# Designing a minibinder against a Thermomonas GIY-YIG nuclease family protein

The target was a GIY-YIG nuclease family protein from Thermomonas.

Target sequence: MPSARHGPAFLYVLRMSGAEDLLKVGLTADPVARWSGFHRRWFEAFDLERSLLVETESRRDAQRLETALHRLLKEHGCPVPLTMRAFAGGATEWYRGASAAARGFVARCGDEGFTVHADARPHVASAMYAQRHMLASVLDQVARNERDGVLTPEEIAAVRDLADAHRAFGAELSALIPADVLELLRLDDQAGGG

Starting binder: MSEKYQKLLEFILSDDPVDDDSEFDLNEFIDEEGLSGGVRLTLLDQIFFKIFMRLNLSHNAHKIKTPEDLEEVITKYTKQFVEIAKQ

Computed backbone of the complex, before any changes:
């Protein structure tokens, strides 16, 4: 009986959005799920193009790499950034000014035969695309709940964040739900105010 | 309602993040109940599952009068979600 602790895993180096070189290092079976736990708006709070992944065949390998990377970056350690203190899942393992060292470490993992991503965005985009049918099913249920008058503010907020995450990776929400439901969810505004 | 279904309901309604360290193992539940159809749900799938189930519990709330009704609704929509995940 397989479990997450026995299956494939990732070492990740998650870069904060913005000018300061701030990194979160960790391991996970599923980067998108893990990162979404750090911030409700994870898809804009983190700079995925500057974030790194190393695929491993086991959690043990990911742990070994994580331990080695933490050791390498020890002198870069810093307190959790003030902008992240409200988010319980991201309190430890922060590093300042460490991007060059982390990128070098990940490149060496590639030389050793691991599959590496020097830009995490394509991995995330692929994962979001793979979930498009589930998104469509959730939005269809939202439309049914709205027609029956049972949609709650908490449900609207959760669905809005999920839909915005998908839209950040190219989903066309107007093709998935009726316009009146789209307006209800406030998904027809100009999200991502560039 | 059975202990297994009570734990599933707690998972569905929890505000805790879905991660590898969760005490509740959704894939184990769906295998043991014969609902998996050969599907293993990723952690990201499980985030969708919780939202999908919450919406369907709200939609069917007026029909749920006994613990057996609740188990029936949970089973029905868990199975439906697994079929969606196969696509």

All structures and binding effects described here were computed, and none was measured.

## Aspartate 19 to histidine, aspartate 45 to asparagine, leucine 55 to glutamate

Binder Asp19 grazed target Arg34, Asp45 hydrogen-bonded to target Gln131, and Leu55 lay against target Gln141, Val142 and Glu155. The modelled interface deteriorated sharply, leaving no reliable pose. A carboxylate at 55 may have been poorly suited to the target's greasy Val142 and acidic Glu155.

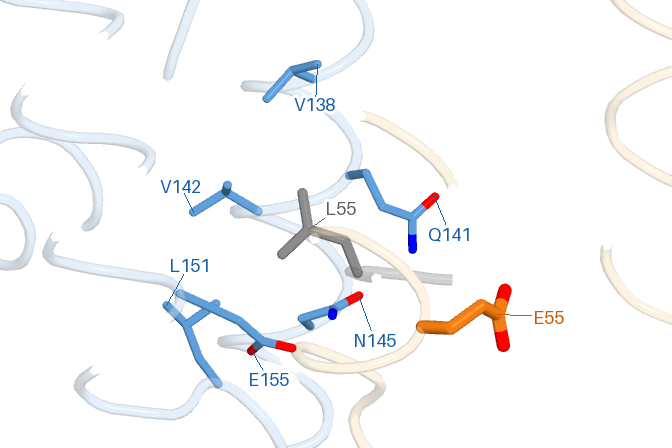
Leucine 55 to glutamate, overlaid on the parent pose near target Val142 and Glu155, with the old side chain gray, the new orange and target residues blue. Only one of the repeated predictions is pictured each time, with dashes for its possible hydrogen bonds; the text counts only contacts that most of the models share.

## Arginine 40 to tyrosine, leucine 44 to valine, serine 58 to lysine

Binder Arg40 touched target Pro2, Leu44 met target Asp30, Val32 and Gln131, and Ser58 hydrogen-bonded to target Glu155. This variant was predicted to diminish binding. Val44 lost the backbone hydrogen bond to Asp30, Lys58 bonded to the backbone of target Val150 instead of Glu155, and binder Phe52 left target Val138. Looser central packing may have outweighed the new contacts.

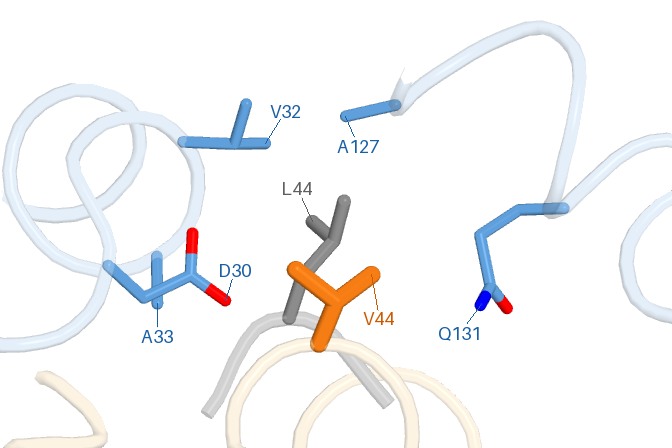
Leucine 44 to valine beside target Asp30, Val32 and Gln131.

## Glutamate 28 to glutamine, phenylalanine 81 to leucine, alanine 85 to threonine

Binder Glu28 touched target Met1, while Phe81 rested on target Met134 and Ala85 brushed it. Predicted binding fell steeply, and the binder could not be placed with confidence. Aromatic rings pair well with methionine, so losing Phe81 was a plausible cause.

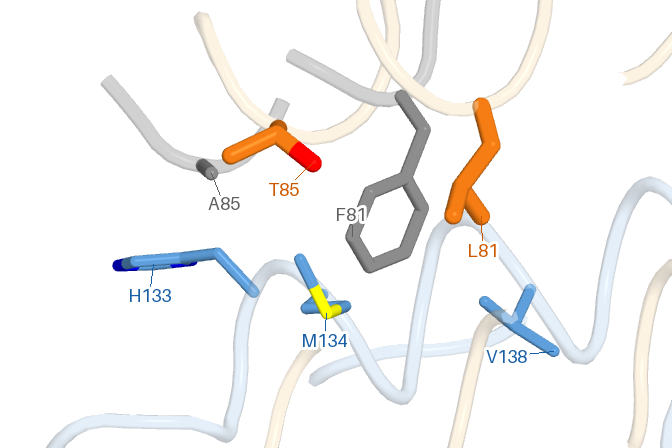
Phenylalanine 81 to leucine and alanine 85 to threonine around target Met134.

## Aspartate 45 to histidine, phenylalanine 52 to alanine, alanine 85 to glutamine

Binder Asp45 contacted target Gln131 and Met134, Phe52 covered target Val138, and Ala85 sat at the edge of Met134. The modelled interface deteriorated badly, with no trustworthy pose. Alanine probably left Val138 uncovered, and the larger residues at 45 and 85 may have crowded Met134.

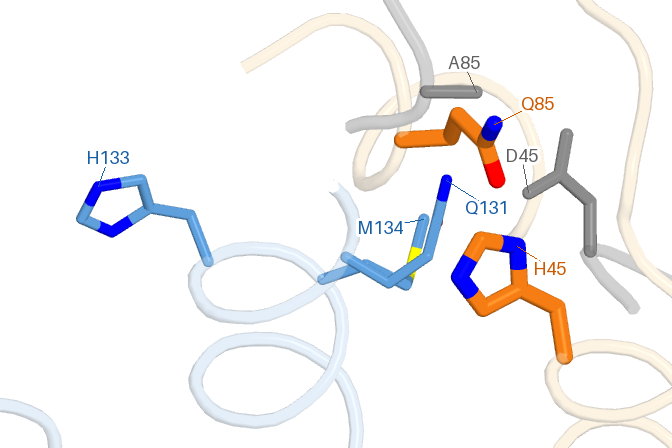
Aspartate 45 to histidine and alanine 85 to glutamine near target Gln131 and Met134.

## Lysine 7 to glutamate, arginine 40 to glutamate, asparagine 56 to serine

Binder Lys7 had no lasting target contact, Arg40 touched target Pro2, and Asn56 hydrogen-bonded to target Gln141. Together the substitutions were predicted to diminish binding greatly. Neither glutamate engaged the target, and Ser56 only skimmed target Asn145 and Glu146. Serine was perhaps too short to reach Gln141, which bonded to binder Gln80 instead.

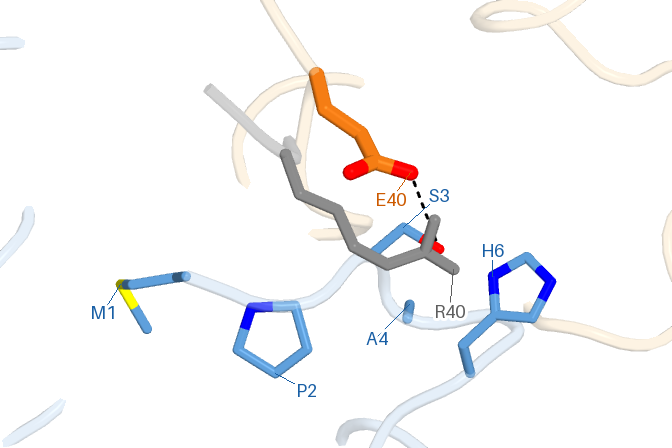
Arginine 40 to glutamate beside target Met1, Pro2 and Ser3.

## Aspartate 45 to lysine, phenylalanine 52 to serine, phenylalanine 81 to methionine

Binder Asp45 bonded to target Gln131, and the two phenylalanines covered target Val138 and Met134. Modelled binding dropped heavily, and no dependable pose emerged. Removing both rings probably stripped much of the nonpolar surface facing this target helix.

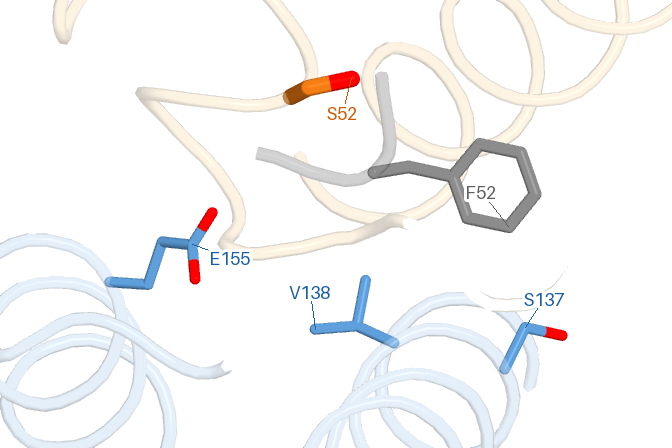
Phenylalanine 52 to serine, overlaid on the parent pose near target Ser137 and Val138.

## Serine 22 to threonine, arginine 40 to asparagine, phenylalanine 48 to leucine

Binder Ser22 made no steady contact, and Arg40 touched target Pro2. Phe48, on the third helix, sat among target Gln131, Met134, Leu135, Val138, Leu162 and His166. The variant was predicted to boost binding and became the parent sequence.

Leu48 kept all those neighbours except His166, while Thr22 and Asn40 stayed clear of the target. Binder Asp19 gained packing on target Arg34, and binder Leu44 gained a backbone hydrogen bond to target Gln131. The smaller leucine may have let the helix seat more comfortably, although its effect was not isolated.

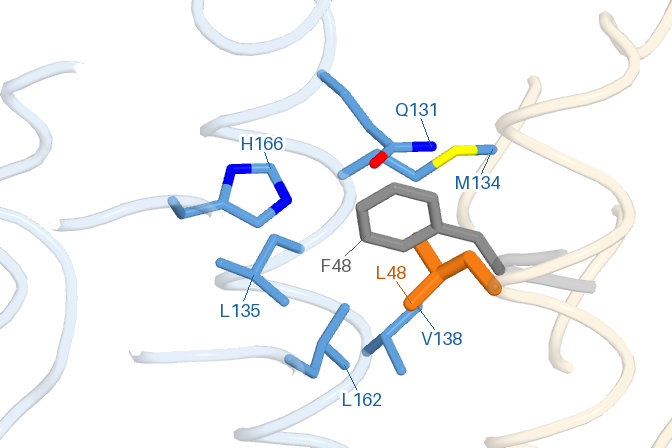
Phenylalanine 48 to leucine among target Met134, Leu135, Val138 and Leu162.

## Leucine 43 to isoleucine, histidine 59 to glutamate, glutamine 87 to methionine

In the new parent sequence, Leu43 lay on target Asp30 and Ala33, His59 on target Glu146 and Arg147, and Gln87 grazed target Ser137. A large deterioration of the modelled interface followed. Ile43 kept its partners, but Glu59 only brushed target Asn145 and Met87 made no stable contact. The lost histidine packing seemed the likeliest cause.

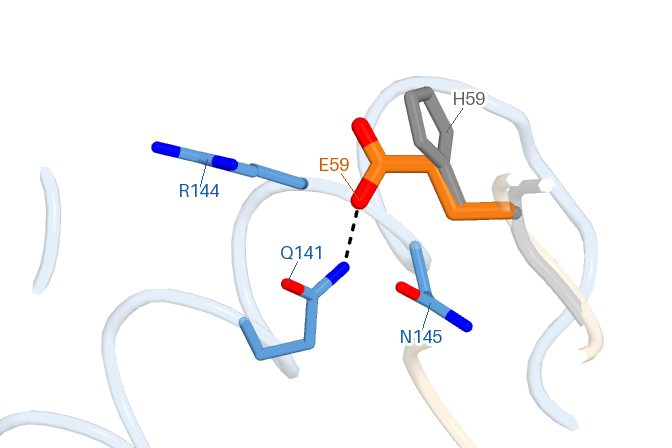
Histidine 59 to glutamate near target Arg144 and Asn145, with the old binder overlaid on the new pose.

## Aspartate 19 to glutamate, phenylalanine 52 to isoleucine, serine 58 to leucine

Binder Asp19 formed a salt bridge with target Arg34, Phe52 spanned target Val138, Gln141 and Val142, and Ser58 bonded to target Glu155. The prediction was for greatly diminished binding. Glu19 kept the salt bridge, but Ile52 reached only Val138, and Leu58 traded a hydrogen bond for packing against acidic residues. Binder Leu48 and Leu55 also lost contacts, suggesting that isoleucine could not support the helix as the broad ring had.

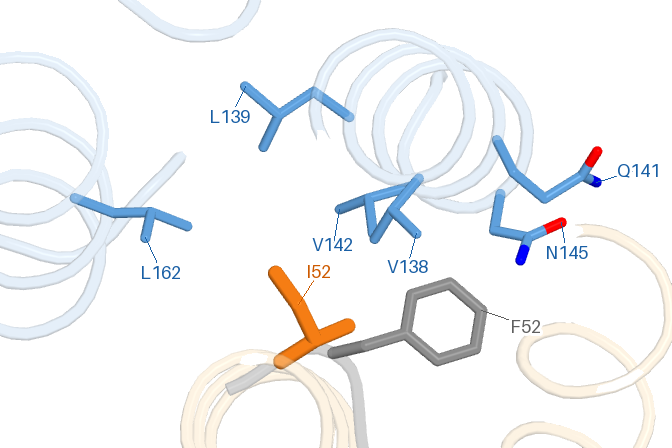
Phenylalanine 52 to isoleucine facing target Val138, Gln141 and Val142.

## Leucine 44 to tyrosine, aspartate 45 to glycine, tyrosine 77 to lysine

Binder Leu44 touched target Val32, Ala127 and Gln131, Asp45 contacted target Gln131 and Met134, and Tyr77 leaned on target Asn145. The modelled interface improved, and this variant was carried forward as the parent sequence.

The binder shifted position. Tyr44 packed against target Val32, Ala33, Met128, Gln131 and His166, hydrogen-bonding to His166 and, through its backbone, to target Asp30. Gly45 hardly touched the target, and Lys77 had no steady contact. Tyrosine plausibly suited this site by offering a ring for the nonpolar walls and a hydroxyl for the histidine, while glycine may have made room for the shift.

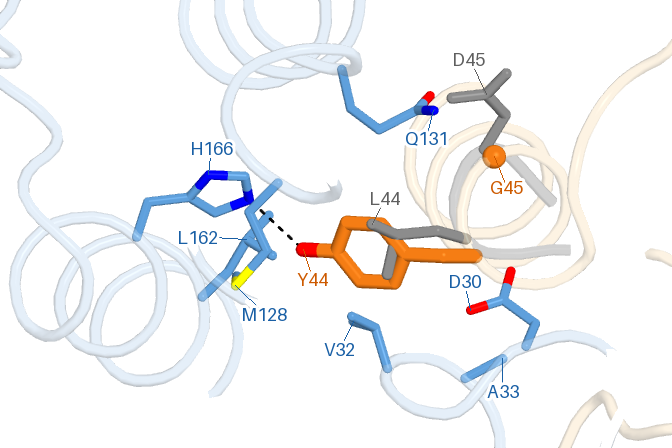
Leucine 44 to tyrosine and aspartate 45 to glycine near target Val32, Met128, Gln131 and His166.

## Threonine 22 to glutamate, glutamate 23 to aspartate, leucine 48 to phenylalanine

The binder's loop residues Thr22 and Glu23 had no lasting contacts, and Leu48 touched target Gln131 and Leu162. These substitutions were predicted to diminish binding. Phe48 added target Met134, Leu135 and His166, yet binder Asp19 lost its salt bridge to target Arg34 and binder Asp20 its hydrogen bond to target Thr28. Either the bulkier ring or the altered loop could have disturbed those polar anchors.

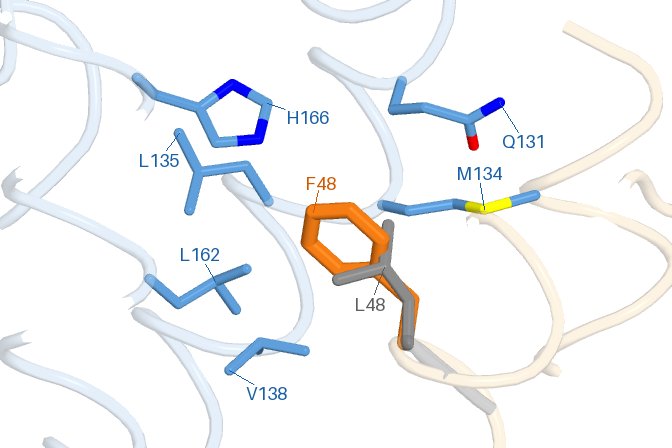
Leucine 48 to phenylalanine among target Met134, Leu135, Leu162 and His166.

## Valine 18 to leucine, glutamate 23 to threonine, serine 58 to alanine

Binder Val18 brushed target Ala33, Glu23 had no steady partner, and Ser58 grazed target Asn145 and Val150. Predicted binding was essentially unchanged, and the parent sequence was kept. Ala58 made the same light contacts, Leu18 and Thr23 made no lasting ones, and binder Asp20 lost its bond to target Thr28. The substituted positions apparently contributed little in this pose.

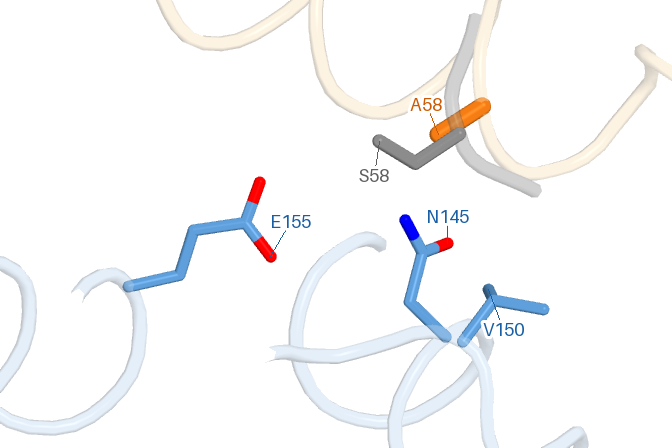
Serine 58 to alanine near target Asn145, Val150 and Glu155.

## Leucine 48 to lysine, phenylalanine 81 to valine, isoleucine 84 to valine

Binder Leu48 met target Gln131 and Leu162, Phe81 touched target Met134, and Ile84 touched both His133 and Met134 of the target. The modelled interface deteriorated severely, with no credible placement. Lysine would have brought charge into a largely hydrophobic site, while the valines probably covered Met134 less well.

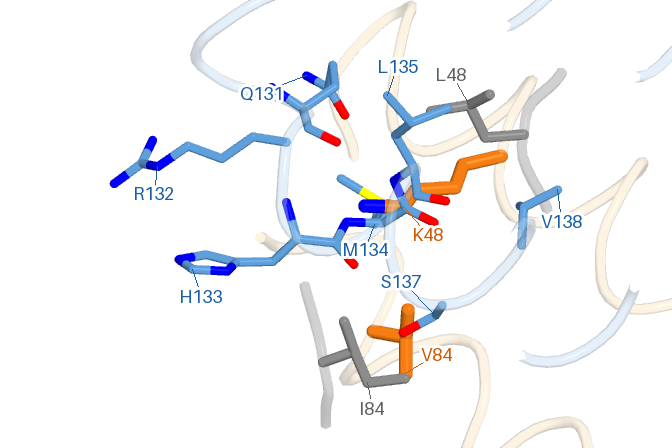
Leucine 48 to lysine and isoleucine 84 to valine, overlaid on the parent pose near target Gln131, His133 and Met134.

## Aspartate 25 to glutamate, phenylalanine 52 to tryptophan, leucine 55 to glycine

Binder Asp25 skimmed target Ser3, Phe52 covered target Ser137 and Val138, and Leu55 packed against target Gln141 and Val142. Modelled binding held about level, so the parent sequence stayed. Glu25 still skimmed Ser3, Trp52 extended to Gln141, and Gly55 made backbone hydrogen bonds to target Gln141 and Asn145. The larger ring may have compensated for the missing leucine side chain.

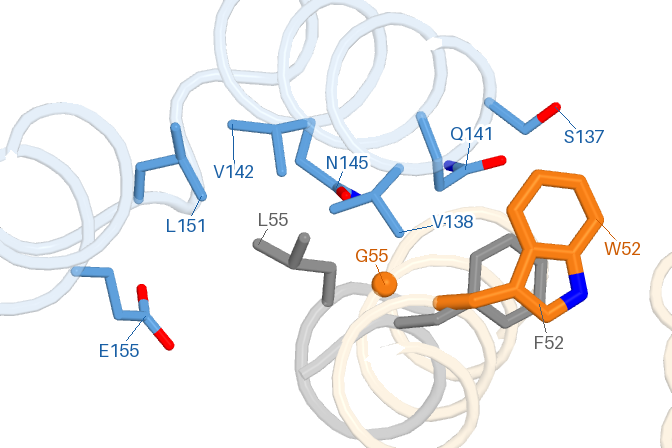
Leucine 55 to glycine and phenylalanine 52 to tryptophan along target Val138, Gln141 and Asn145.

## Asparagine 40 to arginine, tyrosine 44 to leucine, glycine 45 to glutamine

Binder Asn40 grazed target Ser3, Tyr44 reached from target Asp30 to Met128 and His166, and Gly45 brushed target Gln131. The variant was predicted to diminish binding substantially. The pose moved, Leu44 lost Asp30, Met128 and His166, and Gln45 settled on target Met134, while Arg40 found no steady partner. The binder loop also lost its hold on target Thr28 through Asp20 and its salt bridge to target Arg34. This supported the value of Tyr44 and Gly45 together, without separating their effects.

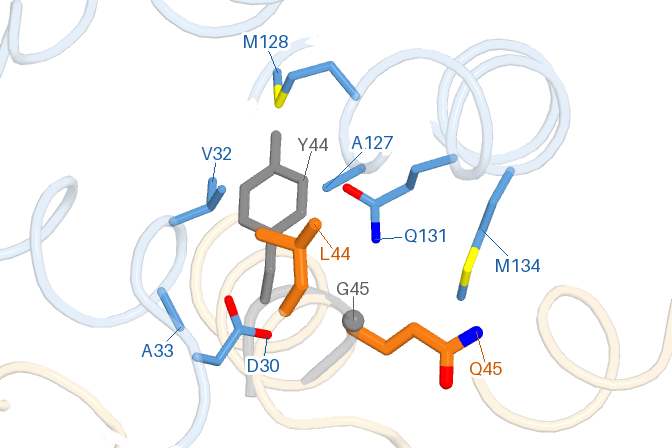
Tyrosine 44 to leucine and glycine 45 to glutamine near target Val32, Met128, Gln131 and Met134.

## Arginine 54 to asparagine, leucine 55 to tyrosine, histidine 59 to asparagine

Binder Arg54 had no stable contact, Leu55 lay on target Gln141 and Val142, and His59 packed along target Arg144, Asn145 and Asp148, hydrogen-bonding to the last. The modelled interface deteriorated drastically, and the pose became uncertain. Tyrosine may have been too bulky where the helices approached closely, and asparagine may have been unable to replace the histidine ring.

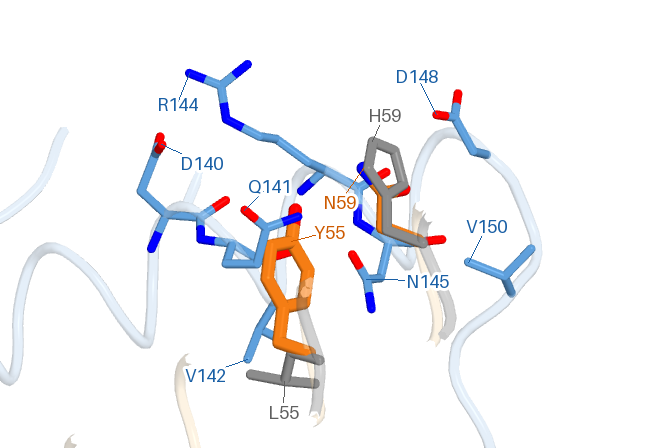
Leucine 55 to tyrosine and histidine 59 to asparagine, overlaid on the parent pose near target Val142, Asn145 and Asp148.

## The best design and what the predictions favored

The best design carried serine 22 to threonine, arginine 40 to asparagine, leucine 44 to tyrosine, aspartate 45 to glycine, phenylalanine 48 to leucine and tyrosine 77 to lysine. It had a confidently modelled interface and was predicted to bind better than the starting binder.

Final binder: MSEKYQKLLEFILSDDPVDDDTEFDLNEFIDEEGLSGGVNLTLYGQILFKIFMRLNLSHNAHKIKTPEDLEEVITKKTKQFVEIAKQ

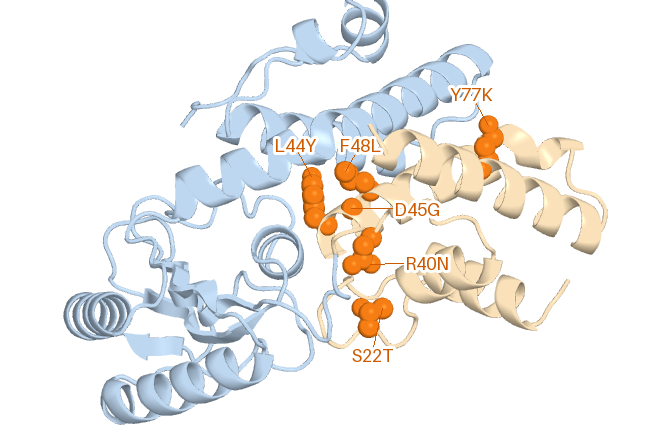
The final complex, with the target pale blue, the binder pale orange and side chains that differ from the start as orange spheres.

Because substitutions always came in groups, preferences at single positions remained inferences. The predictions favored an interface centred on the binder's third helix: tyrosine at 44 reaching target Met128 and His166, glycine beside it, leucine at 48 against target Leu162, and a large aromatic at 52 over target Val138. Leucine suited position 55, although glycine was tolerated alongside Trp52.

Around that core, they favored binder His59 near target Asp148, binder Phe81 and Ile84 over target Met134, and acidic residues at binder positions 19 and 20 facing target Arg34 and Arg59.

The variants to avoid, by these predictions, were those with lysine or phenylalanine at 48, a nonaromatic residue at 52 or 81, glutamate or tyrosine at 55, or a replacement for His59. Extra contacts at one position were no guarantee of better predicted binding when the loop's polar anchors were lost.